Client: The target is UPF0235 protein H7210_12540 from Phycisphaerales bacterium.

Target sequence: MSIASQDKTSEAPATLIAVKAVPGAKRDEVVGRLGERLKVRISAPPEDGKANKAICELLARELGVRARDVEVVRGHSSAEKTLRVMGVQAIDIENKWPQ

Starting nanobody: QVQLQESGGGLVQAGGSLRLSCAASGSYSDDAAWTWYRQAPGKQREWVATMFDEDDIRYASSVEGRFTLSRDNAKNTVYLQMNSLKPEDTAVYYCNLNFSFKDYWGQGTQVTVSS

Here is the predicted structure of the unmutated complex.
């Protein structure tokens, strides 16, 4: 039995993450949890989806998934956004960023 | 604080159908995702289907084409229509409602499919 035939990531659940984005920062980083939102600082400007792409890449790196597994699904033009992350469960997010 | 109540489980012969319901009470985000999981004895909990919105519903490959997830917003209820049931669909089915760090689970409803 090969490891590829037992890979369950293609059937993995997705989790939604609410974020508060602060663009124009010196570097991309997760600051911490603020209530139901994950506060992130993004160096990319907010225009033309650059901040959204940077947020997806940041969260992908932090969670150990590919950038294509992270997508902004609401709040494309808002500092308050909702991201969908494939291959990650809610408990993983809670463990990564506890309150 | 959200409470989830599953219903509609039971005993059915292979090839039959069941419709599970999951009703939510309390306040939750309109962006929340509704998910069904199932767990058979001695096995890990398995993802079945997720509704991110009415236009973005995803199914595990083992149930695609047989199960349909739908929602009645007026009743704050999602339904899992399970057709062409097989003995391997036998499990406790759990409803989950998730938005960010808010993660709510029902207590589960038993589905038993006899051959």
């Amino acid at each position: 039995m090969s490891i590829a035939s037992q890979d369950k990531t293609s059937e993995a659940p997705a989790t939604l993450i609410a974020v508060k984005a602060v663009p124009g920062a010196k570097r991309d980083e997760v600051v911490g949890r603020l209530g139901e939102r994950l506060k992130v600082r993004i160096s990319a400007p907010p225009e033309d989806g650059k901040a959204n792409k940077a947020i997806c890449e940041l969260l992908a790196r932090e969670l150990g998934v590919r950038a294509r597994d992270v997508e902004v699904v609401r709040g494309h033009s808002s500092a308050e956004k909702t991201l969908r992350v494939m291959g990650v469960q809610a408990i993983d997010i809670e463990n990564k960023w506890p309150q | 604080q959200v409470q989830l109540q599953e219903s509609g489980g039971g005993l059915v012969q292979a090839g039959g159908s069941l419709r599970l319901s999951c009703a939510a009470s309390g306040s939750y985000s309109d962006d929340a995702a509704w998910t069904w999981y199932r767990q058979a004895p001695g096995k890990q909990r398995e993802w079945v289907a997720t509704m991110f919105d009415e236009d973005d519903i995803r199914y595990a490959s083992s149930v695609e084409g047989r199960f349909t997830l739908s929602r009645d917003n007026a009743k704050n209820t999602v339904y899992l229509q399970m057709n062409s049931l097989k003995p391997e669909d036998t499990a406790v089915y759990y409803c989950n409602l998730n938005f960010s760090f808010k993660d709510y689970w029902g207590q589960g409803t038993q589905v038993t499919v006899s051959s």

Consultant: All structures and binding effects here are computed predictions, not measurements.

Client: The first candidate is Ala33Thr in CDR1, numbering sequentially along the chain. The starting design has no reliable pose, so Ala33's contacts are unknown. What does this do to the interaction?

Consultant: It is predicted to loosen it. There is still no dependable pose to explain why, and the start remains the working design.

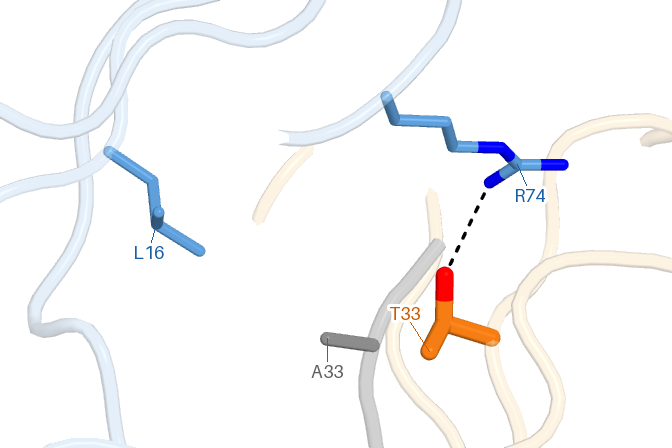
Ala33Thr near target Leu16 and Arg74, with the old side chain gray, the new one orange and target residues blue. These views use one predicted model apiece and draw its polar contacts as dashes; the text counts only contacts that most of the models share.

Client: Does Phe99Met/Asp103Glu, at CDR3 positions whose contacts are also unknown, make the binder less effective?

Consultant: Yes, predicted binding is weaker, so the pair is dropped. The placement stays uncertain, and neither substitution can be singled out.

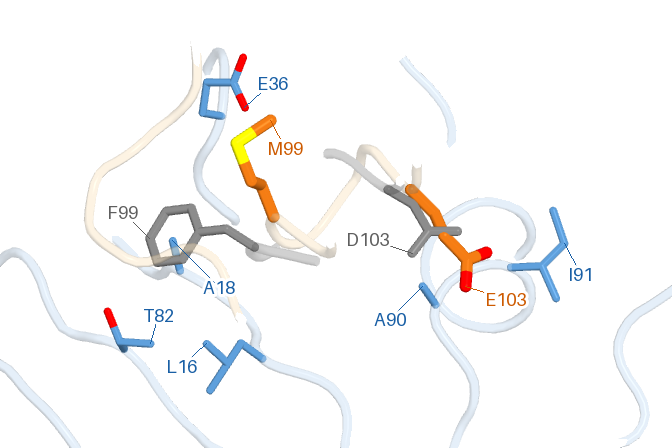
Phe99Met/Asp103Glu with target Leu16, Ala18, Glu36 and Ala90.

Client: Still without contacts to go on, which way does binding move with Phe52Glu/Asp103Ser?

Consultant: Upward in the prediction, and both are kept. A definite pose emerges: Glu52 in CDR2 lies against target Leu16 and forms a salt bridge with target Arg84, while Ser103 grazes target Ala90 and Glu94. Adding an acid beside the arginine may help, as may removing one near the glutamate, but their effects cannot be separated.

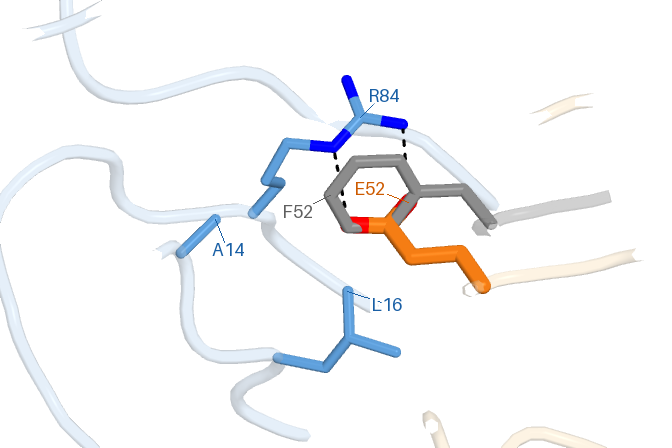
Phe52Glu with target Ala14, Leu16 and Arg84.

Client: Asn98 in CDR3 rests against target Ala90. Should I expect Asn98Gln to leave binding intact or change it?

Consultant: Expect a change for the better, so it joins the working design. Gln98 contacts target Thr15 and hydrogen-bonds to the backbone of target Leu16; the extra methylene probably lets the amide reach that strand. Binder Ala33 also gains contact with Leu16, while binder Arg58 and Phe101 lose touch with target Met86 and Leu38, respectively.

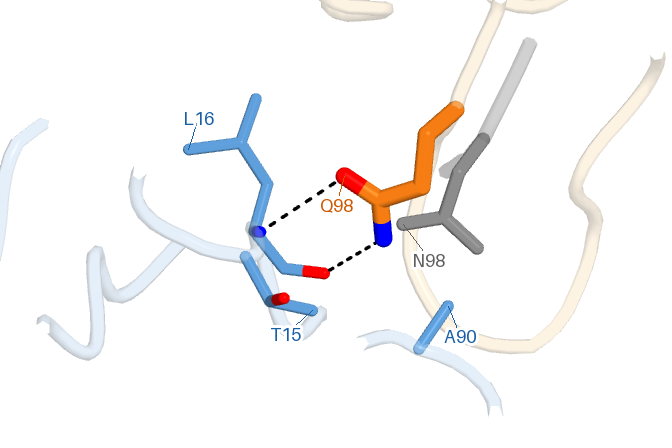
Asn98Gln with target Thr15, Leu16 and Ala90.

Client: Asp31 in CDR1 forms a salt bridge and a backbone hydrogen bond with target Arg74. Ser100 in CDR3 hydrogen-bonds to the target backbone at Leu16, Ala18 and Glu36. How does Asp31Leu/Ser100Tyr rank against the working design?

Consultant: Far below it in predicted binding, and it is discarded. No credible pose remains. Tyrosine may be too bulky for the serine's place, though this pair alone cannot establish that.

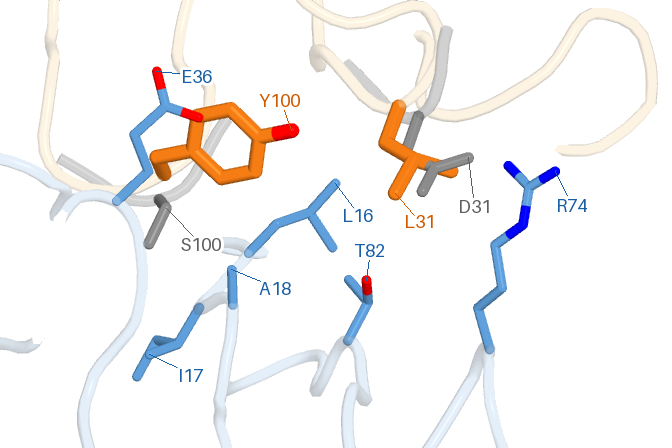
Asp31Leu/Ser100Tyr with target Leu16, Ala18, Glu36 and Arg74.

Client: Asp56 in CDR2 makes a salt bridge with target Arg84. What does Asp56Tyr do to the interaction?

Consultant: It tightens the modelled interaction and is carried forward. Tyr56 lies against Arg84, and binder Arg58 no longer sits close to that like charge. An aromatic ring plausibly suits arginine's flat guanidinium group, especially with binder Glu52 already supplying a countercharge.

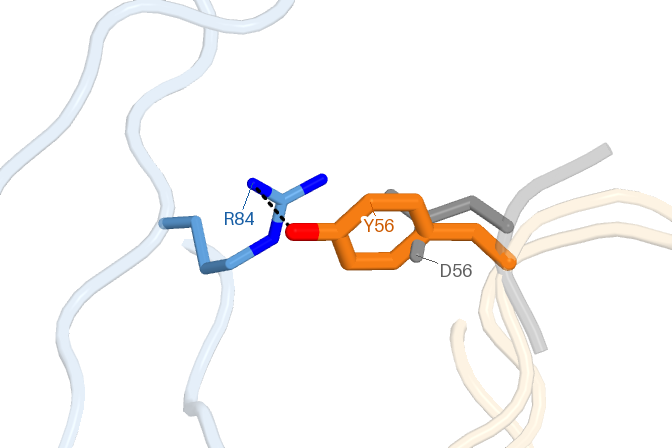
Asp56Tyr with target Arg84.

Client: Does Asp31Leu alone, replacing the salt-bridge partner of target Arg74, make the binder less effective?

Consultant: No, it is predicted to be about equally effective, and Asp31 stays. Leucine still leans on Arg74, though binder Tyr37 loses contact with target Pro13. The salt bridge appears dispensable, which points to Ser100Tyr as the main problem in the earlier pair.

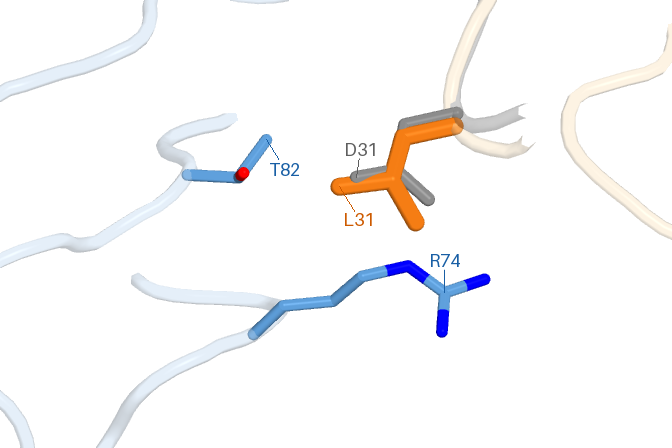
Asp31Leu with target Arg74 and Thr82.

Client: Binder Glu52 touches target Leu16 and Arg84, while Phe101 in CDR3 nestles among target Arg33, Glu36, Ile93, Glu94 and Trp97. Where does binding go with Glu52Val/Phe101Ile?

Consultant: Sharply downward, by prediction, so neither is kept. The binder no longer has a trustworthy placement. Valine cannot make the salt bridge, and isoleucine lacks the ring's broad surface; either loss, or both, could be responsible.

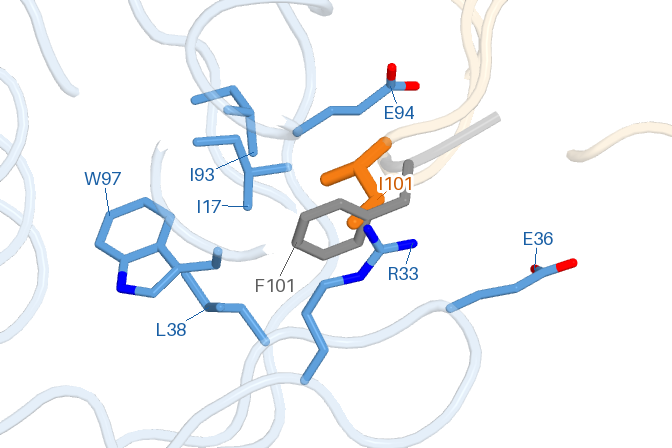
Phe101Ile with target Arg33, Glu36, Ile93, Glu94 and Trp97.

Client: Lys102 in CDR3 lies against target Glu36. Does Lys102Ser leave binding intact or change it?

Consultant: It changes predicted binding for the better and is adopted. Ser102 hydrogen-bonds to Glu36 through both side chain and backbone. That glutamate also gains a hydrogen bond from the backbone of binder Phe101 and contact with binder Ser100. A small residue probably lets the loop close around it, outweighing the lost positive charge.

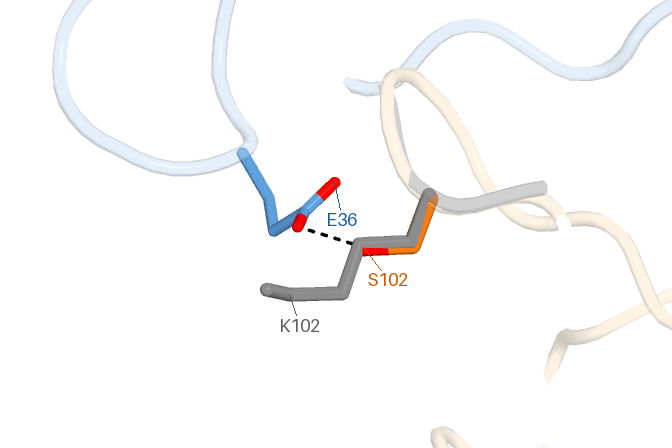
Lys102Ser with target Glu36.

Client: Binder Ser100 now fits against target Ile17, Ala18 and Glu36, keeping its hydrogen bonds to the target backbone. Where does Ser100Asn rank?

Consultant: Far below the working design in computed binding, so serine stays. No convincing pose survives. Asparagine can hydrogen-bond too, so the likely problem is size and geometry, consistent with the tyrosine candidate.

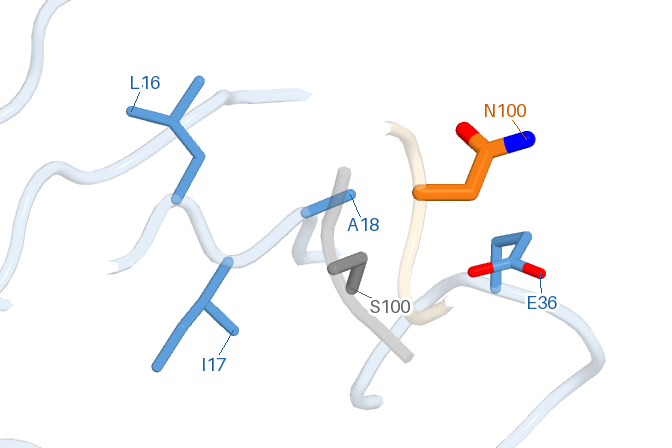
Ser100Asn laid onto the earlier design's pose, with target Leu16, Ile17, Ala18 and Glu36.

Client: Binder Tyr56 currently rests on target Arg84 and hydrogen-bonds to it. What does Tyr56Leu do to the interaction?

Consultant: It loosens it in the prediction, and tyrosine is retained. Leucine only brushes Arg84, suggesting that hydrophobicity cannot replace the flat ring or its hydroxyl.

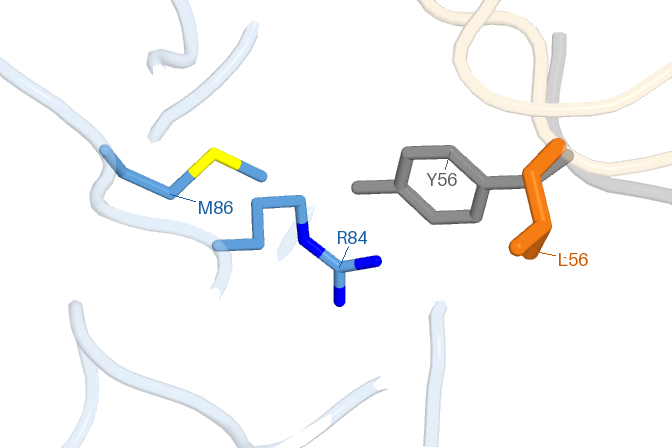
Tyr56Leu with target Arg84 and Met86.

Client: Ala32 in CDR1 just grazes target Leu16. Is the binder less effective with Ala32Met?

Consultant: No, expected binding is about the same, so alanine stays. Methionine finds no lasting contact, so its length seems to go unused. Binder Asp31 trades packing for a backbone hydrogen bond with target Arg74, and binder Gln98 loses its packing against target Leu16.

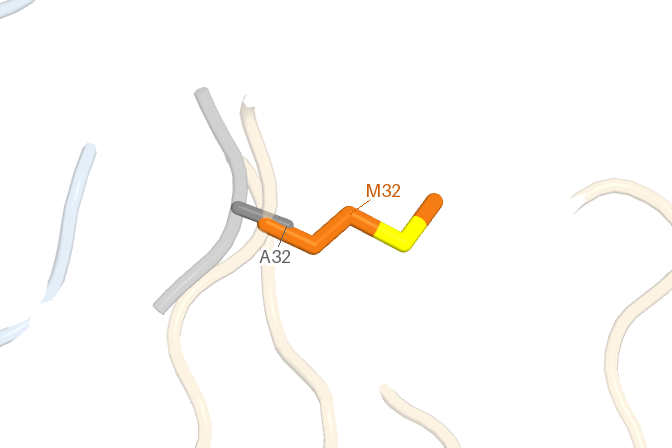
Ala32Met, with no target residue close enough to be drawn.

Client: Binder Gln98 touches target Thr15 and Leu16, hydrogen-bonding to the latter's backbone. Which way does Gln98Met move binding?

Consultant: Steeply downward in the prediction, and it is set aside. The pose becomes unreliable. Methionine has similar reach but no amide, while the original asparagine has the amide but less reach, so this position probably needs both.

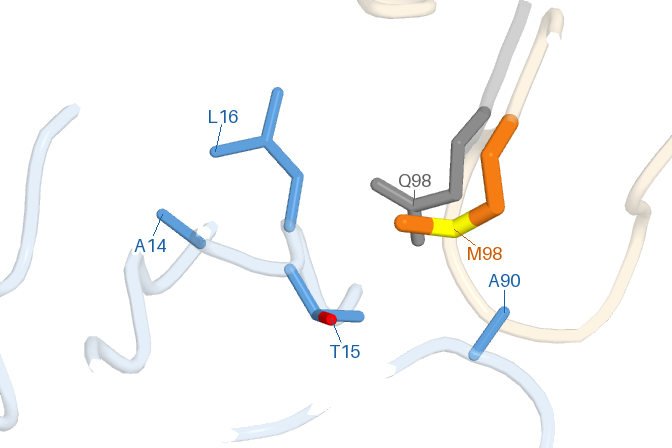
Gln98Met with target Ala14, Thr15, Leu16 and Ala90.

Client: Binder Ser103 makes only glancing contact with target Ala90. Should I expect Ser103His to change binding?

Consultant: Expect it to stay intact, with serine remaining in the working design. His103 contacts target Ala90 and Glu94 and hydrogen-bonds to the latter, but these additions bring no evident benefit.

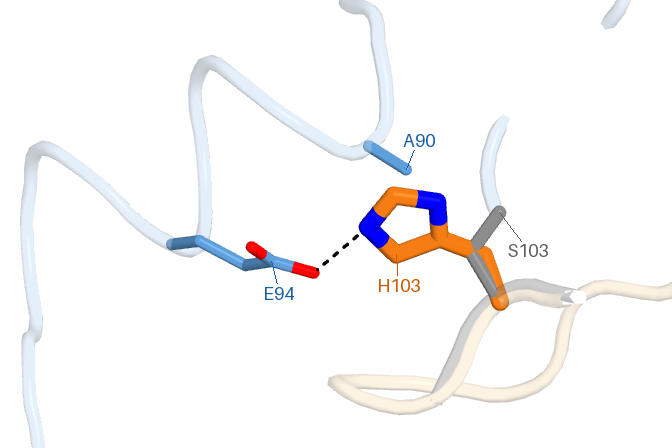
Ser103His with target Ala90 and Glu94.

Client: Ser29 in CDR1 has no consistent target contact. How does Ser29Phe rank?

Consultant: Above the working design in predicted binding, so it is kept. Phe29 reaches target Glu36. In the binder's framework, Arg45 gains a salt bridge with target Glu11 and Trp47 a backbone hydrogen bond with target Thr9, while Tyr37, Arg58 and Ser61 lose contacts with that same target loop. The gain may come from the ring, this rearrangement or both.

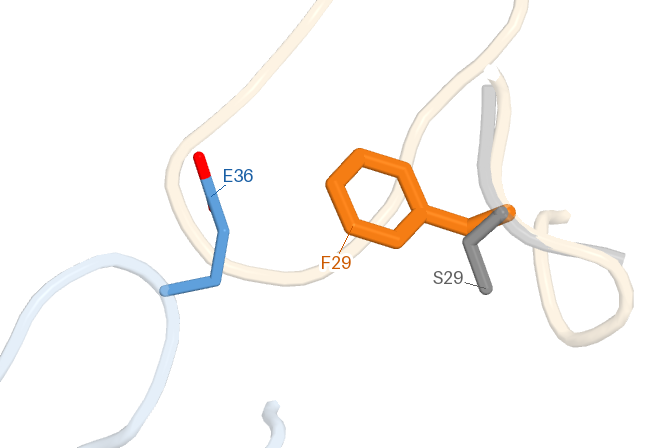
Ser29Phe with target Glu36.

Client: Binder Asp31 still pairs with target Arg74. Does Asp31Arg make the binder less effective?

Consultant: Yes, modelled binding weakens, and aspartate stays. Arg31 merely skims target Leu16, the pose shifts, and the new framework contacts give way to some earlier ones. Since leucine is tolerated here, repulsion from Arg74 is a likelier cause than the missing salt bridge.

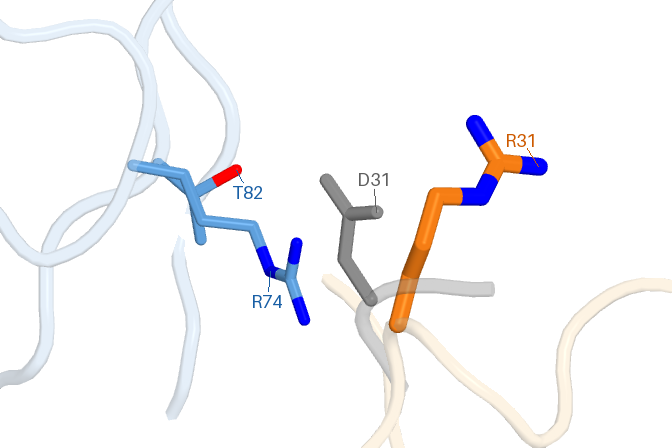
Asp31Arg with target Arg74 and Thr82.

Client: Binder Ser103 now has no persistent contact. Which way does binding move with Ser103Gln?

Consultant: It is predicted to stay flat, so serine remains. Gln103 meets target Ala90 and binder Gln98 regains target Thr15, but binder Arg45 loses its salt bridge with target Glu11. As with histidine, extra contact here seems to add little.

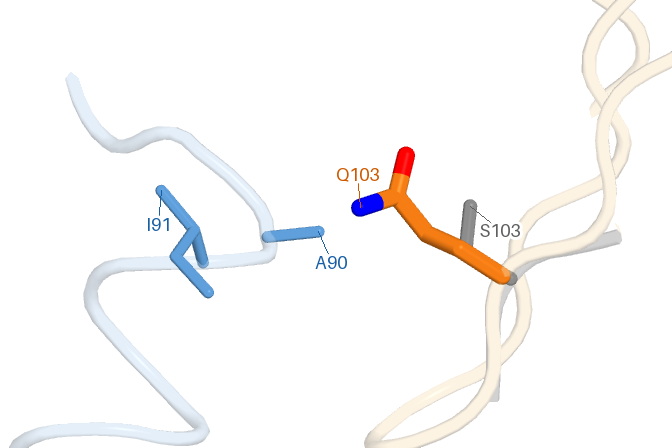
Ser103Gln with target Ala90 and Ile91.

Client: Binder Phe101 sits among target Arg33, Glu36, Leu38, Ile93, Glu94 and Trp97. Does Phe101Tyr leave binding intact or change it?

Consultant: It changes predicted binding greatly for the worse and is rejected. The pose shifts, leaving Tyr101 against only Glu36, and binder Phe29, Arg45 and Trp47 lose contacts. The largely hydrophobic pocket probably cannot accommodate the added hydroxyl.

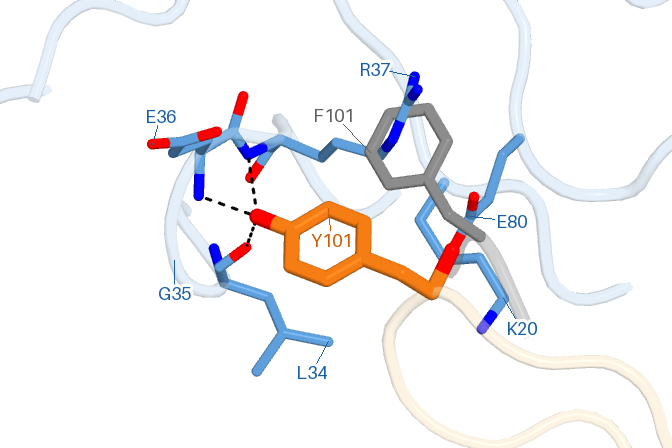
Phe101Tyr, with the old binder laid onto the new pose, near target Leu34, Gly35, Glu36 and Arg37.

Client: Which design is best overall?

Consultant: The one carrying Ser29Phe/Phe52Glu/Asp56Tyr/Asn98Gln/Lys102Ser/Asp103Ser. It is predicted to bind far better than the start, with a confidently modelled interface.

Final sequence: QVQLQESGGGLVQAGGSLRLSCAASGSYFDDAAWTWYRQAPGKQREWVATMEDEDYIRYASSVEGRFTLSRDNAKNTVYLQMNSLKPEDTAVYYCNLQFSFSSYWGQGTQVTVSS

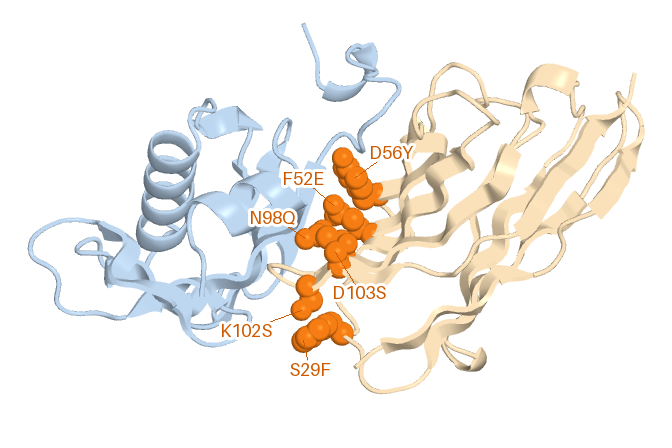
The final complex, with the target pale blue, the binder pale orange and side chains that differ from the start as orange spheres.

Client: What does this target want from a binder?

Consultant: The predictions favor a CDR3 fitted closely to the target's Thr15–Ala18 strand and Glu36. That means glutamine at 98 to reach the backbone, small hydrogen-bonding serines at 100 and 102, and phenylalanine at 101 in the pocket by target Ile93 and Trp97. Around target Arg84 they favor tyrosine at 56 alongside glutamate at 52, although the glutamate's contribution is never isolated. Phenylalanine at 29 adds contact with target Glu36.

Binder positions 31, 32 and 103 tolerate some variation without gain. The predictions argue against a positive charge at 31, leucine in place of the ring at 56, losing the amide at 98, a larger side chain at 100 and a hydroxyl on the ring at 101.